Researcher: The target is an acyl-CoA thioesterase from the Bacteroidota/Chlorobiota group, with this sequence: MDIKDFTHKTTVKVRFNEVDMLGVCNNAVYVSFFEQARLEYVKEAGLFPKGGIFSDGKLFFIVRNEINYRGHAFYDDELDIYSKVSYIKKSSYGYDHIIVRKKTGEVIVDGKGVVVFVDPKTRKSTPLTEEFIEKIKKFEPGVKILQ

The starting minibinder is: GDTPEEKAYKAMMRPLMIKTLTRNYNFHKGDYERLADFLKHADDEDDIKLVKAQLKDDAKKMKALAKFLEDVIEAGPDIDVEEMKARYREIYGQ

Predicted complex (target, then binder):
């Protein structure tokens, strides 16, 4: 994966309480960084609900988090989190992520996530709306549409 | 015997180990519970396969982390820091 192919970037800073027993940013913290990056992505794509998170009654489930640890981040490092939506299926879509140390460009983590759109009443997967797909296509012209 | 410096290091590291292990355990437990609930109503074969694989990994990590945390607590102040770091790396393949 090359950061030039990514459509979205957000920056986080490793806080002291995120350092673990190895003296580095804890493995589980990177999942939280991906979460933050996905929320910022959907805001920028125009998909964030007007009343705030969860206010529209829509339910999106992360059903996969793949994380590959390539290097270590330290207290007070600035990390750039690159995100893109690589594909859209009927009821799900996929994220790719890369985290780099801003100062050096070193890749710290790369990963993938799969999100499923769910009807909150039935708890079953439900088709993504045309509005959702069109807004993602506008933000991600190269997204693959899989069915 | 430990030197005063070694004792201070262990005293600093022990709560950090407990915090690390507790955080990672709670992460996997929360992920497991969320995905187990999703699985109750899931009807897409690809989604089910992905979720089941992640549930297995979460359960494996929870078991290993719970035992590890128990061992750190039972060892008290006389922990082997380098052994504990190695054990942690092994759980995550680092």
């Amino acid at each position: 994966m090359d950061i030039k192919d990514f459509t979205h970037k957000t920056t986080v800073k490793v806080r002291f309480n995120e350092v673990d027993m190895l003296g580095v940013c804890n493995n589980a913290v990177y999942v939280s960084f991906f979460e933050q990056a996905r929320l910022e992505y959907v805001k920028e794509a125009g998909l964030f609900p007007k009343g705030g998170i969860f206010s529209d009654g829509k339910l999106f489930f992360i059903v996969r988090n793949e994380i590959n640890y390539r290097g270590h981040a330290f207290y007070d490092d600035e990390l750039d989190i690159y995100s893109k939506v690589s594909y859209i299926k009927k009821s799900s879509y996929g994220y790719d992520h890369i985290i780099v140390r801003k100062k050096t460009g070193e890749v710290i983590v790369d990963g993938k996530g799969v999100v499923v759109f769910v009807d909150p009443k039935t708890r079953k997967s439900t088709p993504l709306t045309e509005e959702f797909i069109e807004k993602i296509k506008k933000f991600e012209p190269g997204v693959k549409i899989l069915q | 015997g430990d030197t005063p410096e070694e004792k201070a290091y262990k005293a600093m590291m022990r709560p950090l180990m407990i915090k690390t292990l507790t955080r990672n355990y709670n992460f996997h437990k929360g992920d497991y519970e969320r995905l187990a609930d999703f699985l109750k109503h899931a009807d897409d074969e690809d989604d089910i396969k992905l979720v089941k694989a992640q549930l297995k990994d979460d359960a494996k990590k929870m078991k290993a982390l719970a035992k590890f945390l128990e061992d750190v607590i039972e060892a008290g102040p006389d922990i082997d820091v380098e052994e504990m770091k190695a054990r942690y790396r092994e759980i995550y393949g680092q």

Modeller: All the structures and binding effects here are computed predictions, and none is a measurement.

Researcher: In the binder's first helix, Leu21 only grazes the target's Met21. Is L21I predicted to make this a better binder?

Modeller: No, it's predicted to be no different. Ile21 has no steady contact with the target, but leucine offers so little here that there is probably not much to lose. The starting design remains the running best.

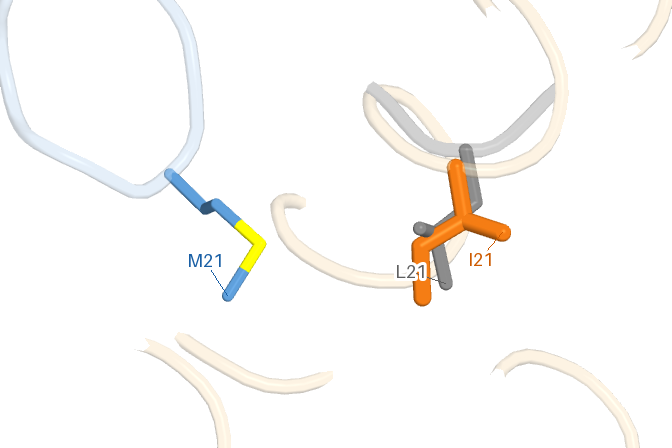
The binder's L21I beside the target's Met21, with the old side chain gray, the new one orange and target residues blue. Here and below, any dashes link polar atoms that lie close in one sampled model; the discussion ignores those that don't recur across predictions.

Researcher: V51I and A53L come together in the second helix. Val51 packs against the target's Val63, and Ala53 has no lasting target contact. Does the pair make the modelled association less stable?

Modeller: No, the predicted association becomes more stable, and both mutations are carried forward. Ile51 still rests on Val63, Leu53 brushes the target's Arg64, and the binder's Leu35 gains a contact with the target's Phe61. Larger nonpolar side chains may fit more snugly against this target strand, but this variant can't tell us which mutation matters.

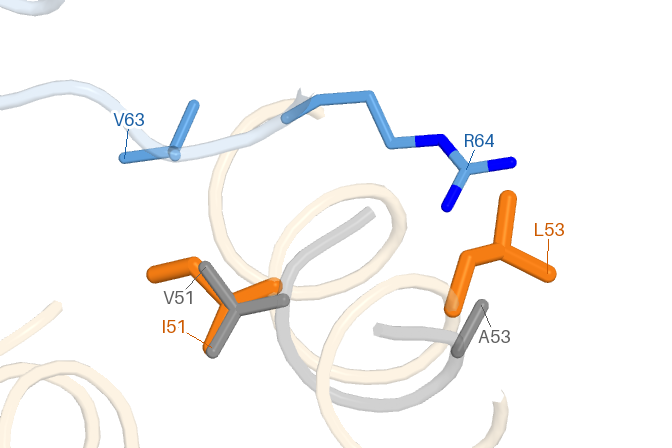
The binder's V51I and A53L with the target's Val63 and Arg64.

Researcher: I need a binder at least as good as the running best. His28, in the first helix, makes no steady contact with the target. Does the H28Y variant clear that bar?

Modeller: Yes, it's predicted to surpass it, so Tyr28 joins the running best. The tyrosine lightly touches the target's Ala28 and Tyr69. Meanwhile the binder loses Leu16's packing on the target's Asp20, and hydrogen bonds from Asp43 to the target's Ser125 and from Tyr88 to the target's Asn26. The larger ring may help by reaching further, though such faint contacts don't fully explain the gain.

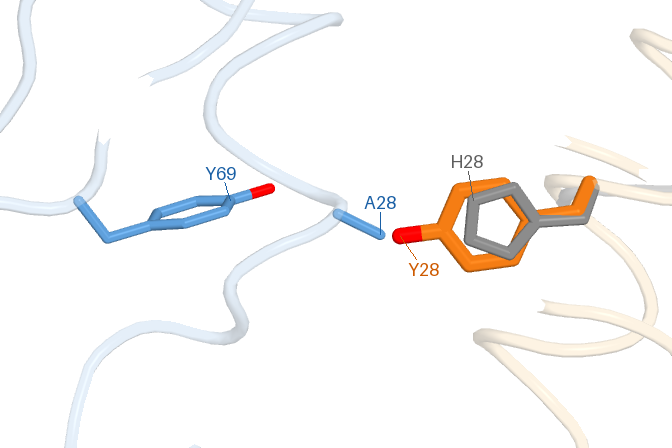
The binder's H28Y with the target's Ala28 and Tyr69.

Researcher: Leu50, in the second helix, lies against the target's Val63, Arg64 and Val114. Does L50H improve predicted binding?

Modeller: No, it comes out about the same, and Leu50 stays. Histidine keeps Arg64 and Val114 but loses Val63. The binder's Asp43 gains a salt bridge to the target's Lys124, and its Leu53 settles against Arg64. The site may be exposed enough to accept a more polar side chain.

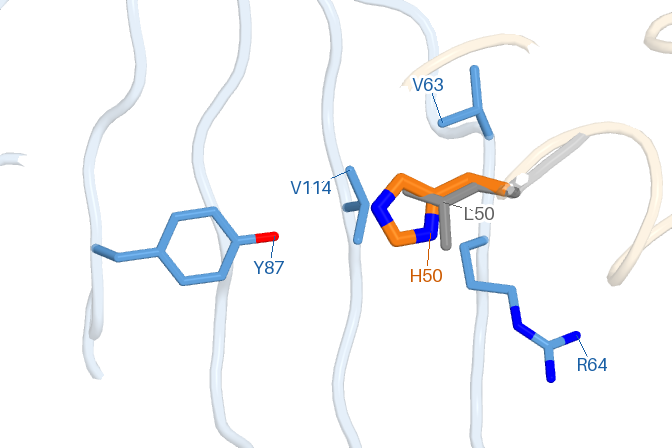
The binder's L50H among the target's Val63, Arg64, Tyr87 and Val114.

Researcher: I51V restores the original valine where Ile51 now packs on the target's Val63. Does that destabilize the modelled complex?

Modeller: No, predicted stability is about the same, and the running best keeps Ile51. Valine also reaches Val63. The binder's Asp43 pairs with the target's Lys124, while its Phe38 loses the target's Val118. Either branched side chain seems to serve. That hints that Leu53 contributes to the earlier gain, although A53L never appears alone.

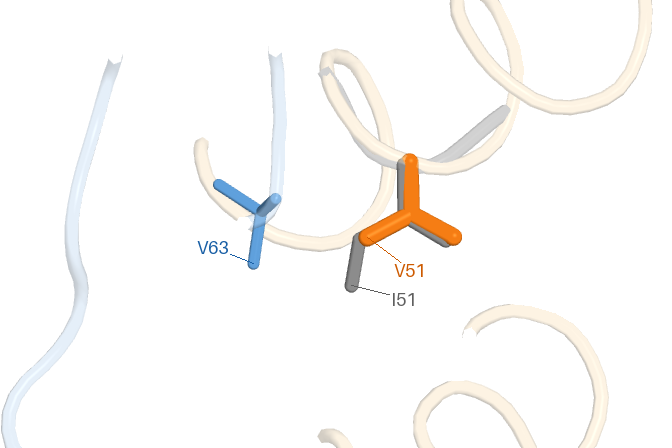
The binder's I51V next to the target's Val63.

Researcher: Gln54, in the second helix, packs on the target's Arg64 and hydrogen-bonds to it and to the backbone of Asn65. Is the Q54N variant at least as good as the running best?

Modeller: Yes, it's predicted to match it, without replacing it. Asparagine preserves the packing and both hydrogen bonds. It carries the same amide on a side chain one carbon shorter, so the polar group probably matters more than its exact reach.

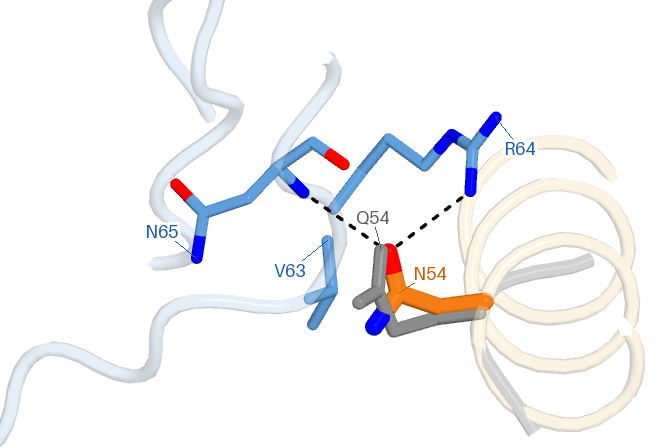
The binder's Q54N with the target's Val63, Arg64 and Asn65.

Researcher: Asp44, in the loop between the binder's first two helices, just skims the target's Ser125. Should we expect a better binder from D44E?

Modeller: No, the prediction is no different, so Asp44 remains. Glutamate makes the same glancing contact. The charge is unchanged, and the extra length apparently finds nothing useful.

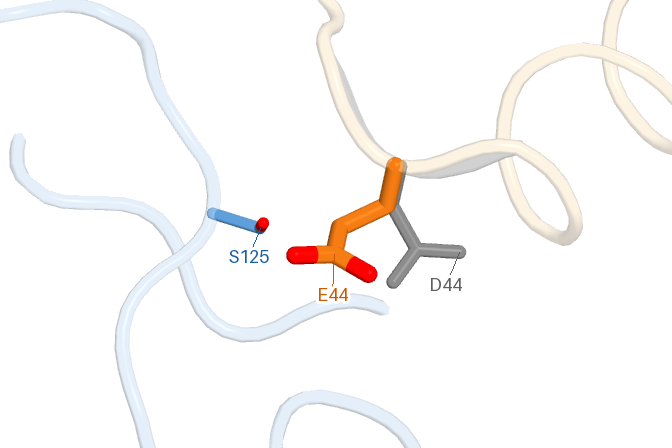
The binder's D44E near the target's Ser125.

Researcher: In the first helix, Arg34 donates a hydrogen bond to the backbone of the target's Ile62. Does R34K make the predicted association less stable?

Modeller: No, stability is computed to be about the same, and Arg34 is retained. Lysine gives up that hydrogen bond and lies against the target's Phe61. Its hydrocarbon stem can pack on an aromatic ring, which may offset the loss.

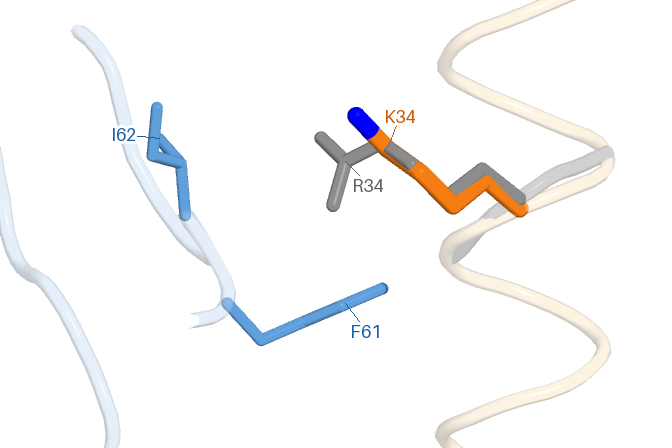
The binder's R34K with the target's Phe61 and Ile62.

Researcher: Further along that helix, Phe38 contacts the target's Phe61, Val63 and Val118, and His41 rests on the target's Arg123. Does a variant with F38L and H41F measure up to the running best?

Modeller: Yes, the two are predicted to be level, and neither mutation is kept. Leu38 holds only Phe61, while Phe41 stays on Arg123. The smaller leucine covers less of the hydrophobic patch. Either that costs little or the new ring at 41 compensates, and the pair can't distinguish these explanations.

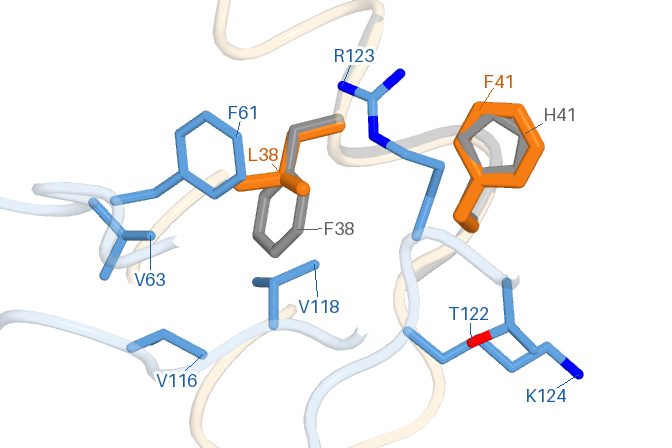
The binder's F38L and H41F with target residues including Phe61, Val63, Val118 and Arg123.

Researcher: Arg23, also in the first helix, hydrogen-bonds to the backbone of the target's Asn17. Does R23F make a better binder in the predictions?

Modeller: Yes, it's predicted to, and the running best now includes Phe23. The hydrogen bond is gone, and the ring packs against the target's Asn26 and Val29. A flexible, charged side chain gives way to a rigid, nonpolar one. Covering that surface is plausibly worth more than a hydrogen bond that must compete with water.

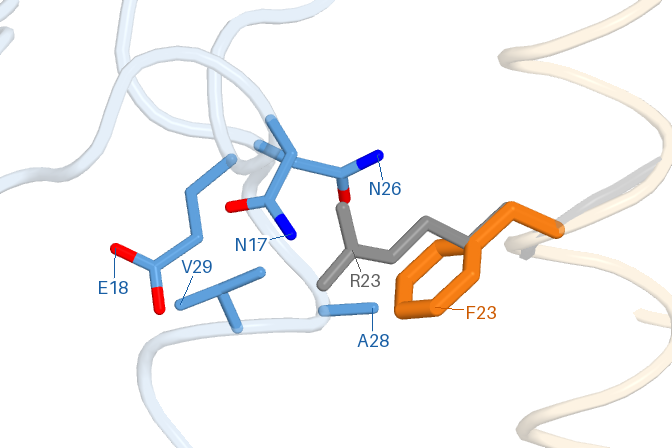
The binder's R23F with the target's Asn17, Glu18, Asn26, Ala28 and Val29.

Researcher: H41N is paired with L50H. His41 leans on the target's Arg123, and Leu50 on its Val63, Arg64 and Val114. Do they loosen the modelled association?

Modeller: No, predicted stability hardly changes, and the running best stands. Asn41 only brushes the target's Thr122, Arg123 and Lys124. His50 keeps Arg64 and Val114 without Val63, and the binder's Phe23 slips off the target's Val29. These particular contacts seem dispensable while the rest of the interface holds.

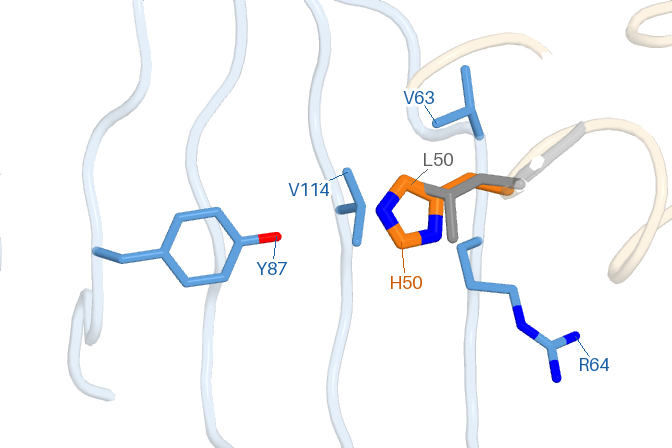
The binder's L50H with the target's Val63, Arg64, Tyr87 and Val114.

Researcher: Now take L50H alone, with Phe23 in place and Leu50 again starting on the target's Val63, Arg64 and Val114. Does this variant reach the standard of the running best?

Modeller: Yes, it's predicted to equal it, and Leu50 stays. Histidine again touches Arg64 and Val114 but not Val63. The binder's Leu35, Phe38 and Ile51 also cover that valine in the running best, which may be why one contact can be spared.

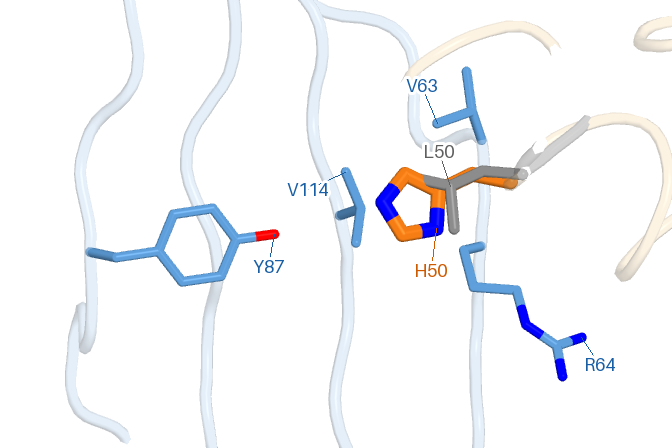
The binder's L50H beside the target's Val63, Arg64, Tyr87 and Val114.

Researcher: L16W and T20Y lie one turn apart in the first helix. Leu16 and Thr20 both pack on the target's Asp20 and Met21, and Thr20 hydrogen-bonds to that methionine's backbone. Does the pair give a better predicted binder?

Modeller: No, it's predicted to be a worse one, and both mutations are dropped. Trp16 keeps only Met21. Tyr20 leaves Met21, packs on the target's Val19 and Asp20, and hydrogen-bonds to the Val19 backbone. The binder's Phe23 also loses the target's Asn26 and Val29, and its Tyr88 stops packing on Asp20. Two bulky rings probably crowd this target loop and disturb the neighboring contacts, though neither can be blamed individually.

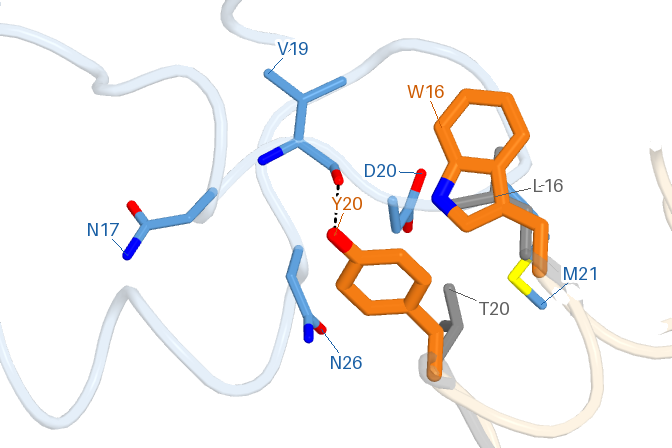
The binder's T20Y and L16W with the target's Asn17, Val19, Asp20, Met21 and Asn26.

Researcher: L21Y comes with K85R. The binder's Leu21 grazes the target's Met21, and Lys85, in the third helix, packs on the target's Leu22. Is the association expected to become less stable?

Modeller: No, it's expected to be about as stable, so the running best is unchanged. Tyr21 packs on Met21. Arg85 contacts both Met21 and Leu22 and hydrogen-bonds to the Met21 backbone, while the binder's Tyr88 loses its packing on the target's Asp20. The binder already surrounds this loop closely, so extra contacts may add little.

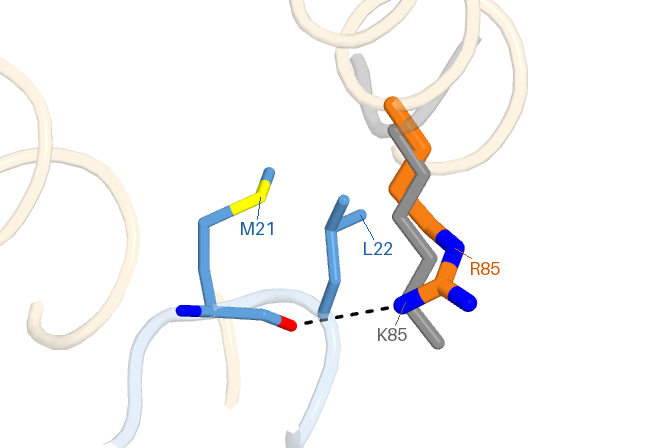
The binder's K85R with the target's Met21 and Leu22.

Researcher: Lys67, in the second helix, has no steady partner on the target, and K67D reverses its charge. Does that variant hold its own against the running best?

Modeller: Yes, it's a predicted tie, and Lys67 remains. Aspartate finds no partner either, although the backbone of the binder's His41 gains a hydrogen bond to the target's Lys124. Position 67 is probably too far from the target for its charge to matter much.

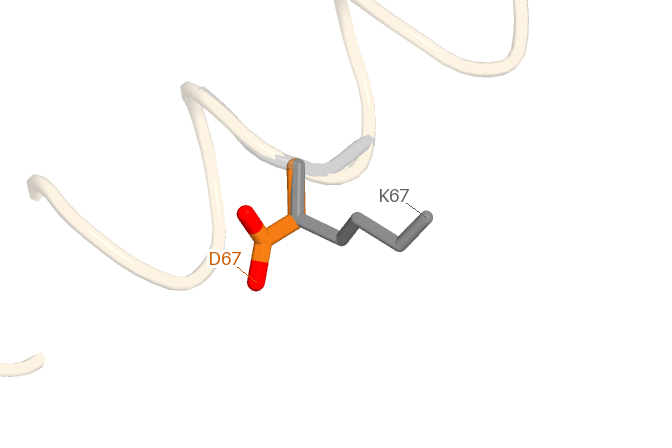
The binder's K67D, with no target residue close enough to be drawn.

Researcher: His41 packs on the target's Arg123. Does H41N by itself improve the binder in the model?

Modeller: No, predicted binding is no different, and His41 is kept. Asparagine also rests against Arg123. Together with the earlier variants here, that suggests the position accepts either a ring or a small polar group.

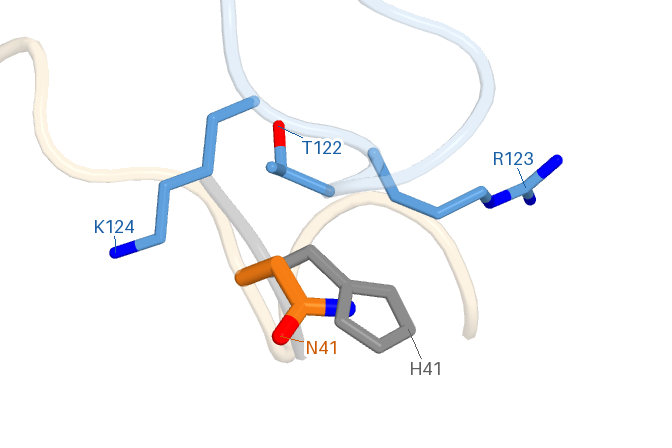
The binder's H41N with the target's Thr122, Arg123 and Lys124.

Researcher: L50F puts a phenyl ring where Leu50 meets the target's Val63, Arg64 and Val114. Does it weaken the predicted association?

Modeller: No, computed stability is much the same, so leucine stays. Like histidine, phenylalanine holds Arg64 and Val114 and misses Val63. The binder's Phe23 also loses the target's Val29. Polar and nonpolar rings fare alike, so added hydrophobic bulk seems to earn nothing here.

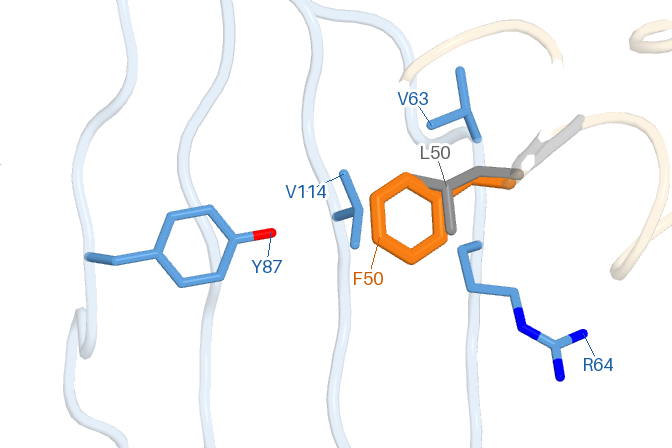
The binder's L50F among the target's Val63, Arg64, Tyr87 and Val114.

Researcher: The binder's own Asn26, in the first helix, has no lasting contact with the target. Is the N26G variant at least on a par with the running best?

Modeller: Yes, it's predicted to match it, and Asn26 is retained. Glycine makes no steady contact either, and the binder's Phe23 loses the target's Val29. Glycine tends to destabilize helices, but no clear penalty appears, perhaps because the removed side chain lies outside the interface.

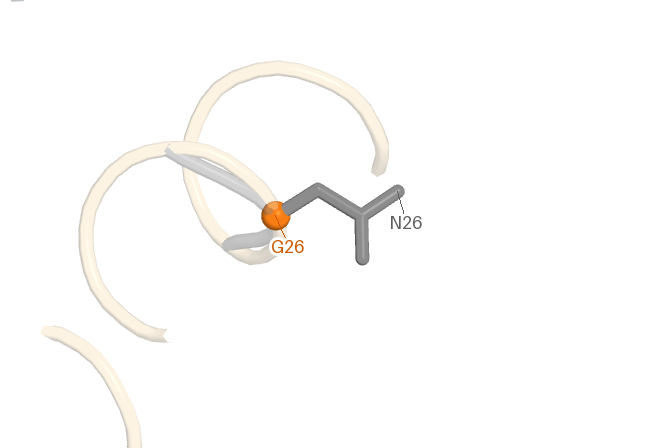
The binder's N26G, with no target residue near enough to be drawn.

Researcher: Which design is best overall?

Modeller: The one carrying V51I, A53L, H28Y and R23F. It's predicted to bind far better than the starting design, with a confidently modelled interface. Its sequence is: GDTPEEKAYKAMMRPLMIKTLTFNYNFYKGDYERLADFLKHADDEDDIKLIKLQLKDDAKKMKALAKFLEDVIEAGPDIDVEEMKARYREIYGQ

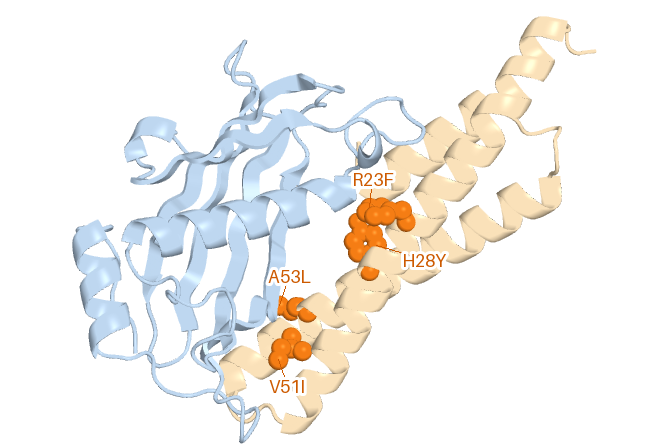
The whole final complex, with the target pale blue, the binder pale orange and the side chains that differ from the start shown as orange spheres.

Researcher: What does this target want from a binder?

Modeller: The predictions favor nonpolar cover over two main regions. The target's loop at Asp20, Met21 and Leu22 is enclosed by the binder's Met13, Leu16, Met17, Thr20, Lys85, Tyr88 and Arg89. The strand surface around the target's Phe61, Val63 and Val114 takes the binder's Leu35, Phe38, Leu50 and Ile51. Isoleucine or valine serves at 51, and leucine or a ring at 50.

Aromatic side chains at binder positions 23 and 28 give the only predicted gains traceable to single mutations, on either side of Phe27, which packs on the target's Ala28 and Val31. Leucine at 53 is worth keeping, though its role is less certain.

Polar contacts complete the modelled interface. An amide at binder position 54 bonds to the target's Arg64 and Asn65, while the binder's Asp37, Asp46 and Asp57 pair with the target's Arg123, Lys89 and Arg64, respectively. Binder positions 21, 26, 34, 41, 44 and 67 tolerate the substitutions tried. What the predictions advise against is placing large aromatics at both 16 and 20, where the more compact leucine and threonine appear to fit the target's loop better.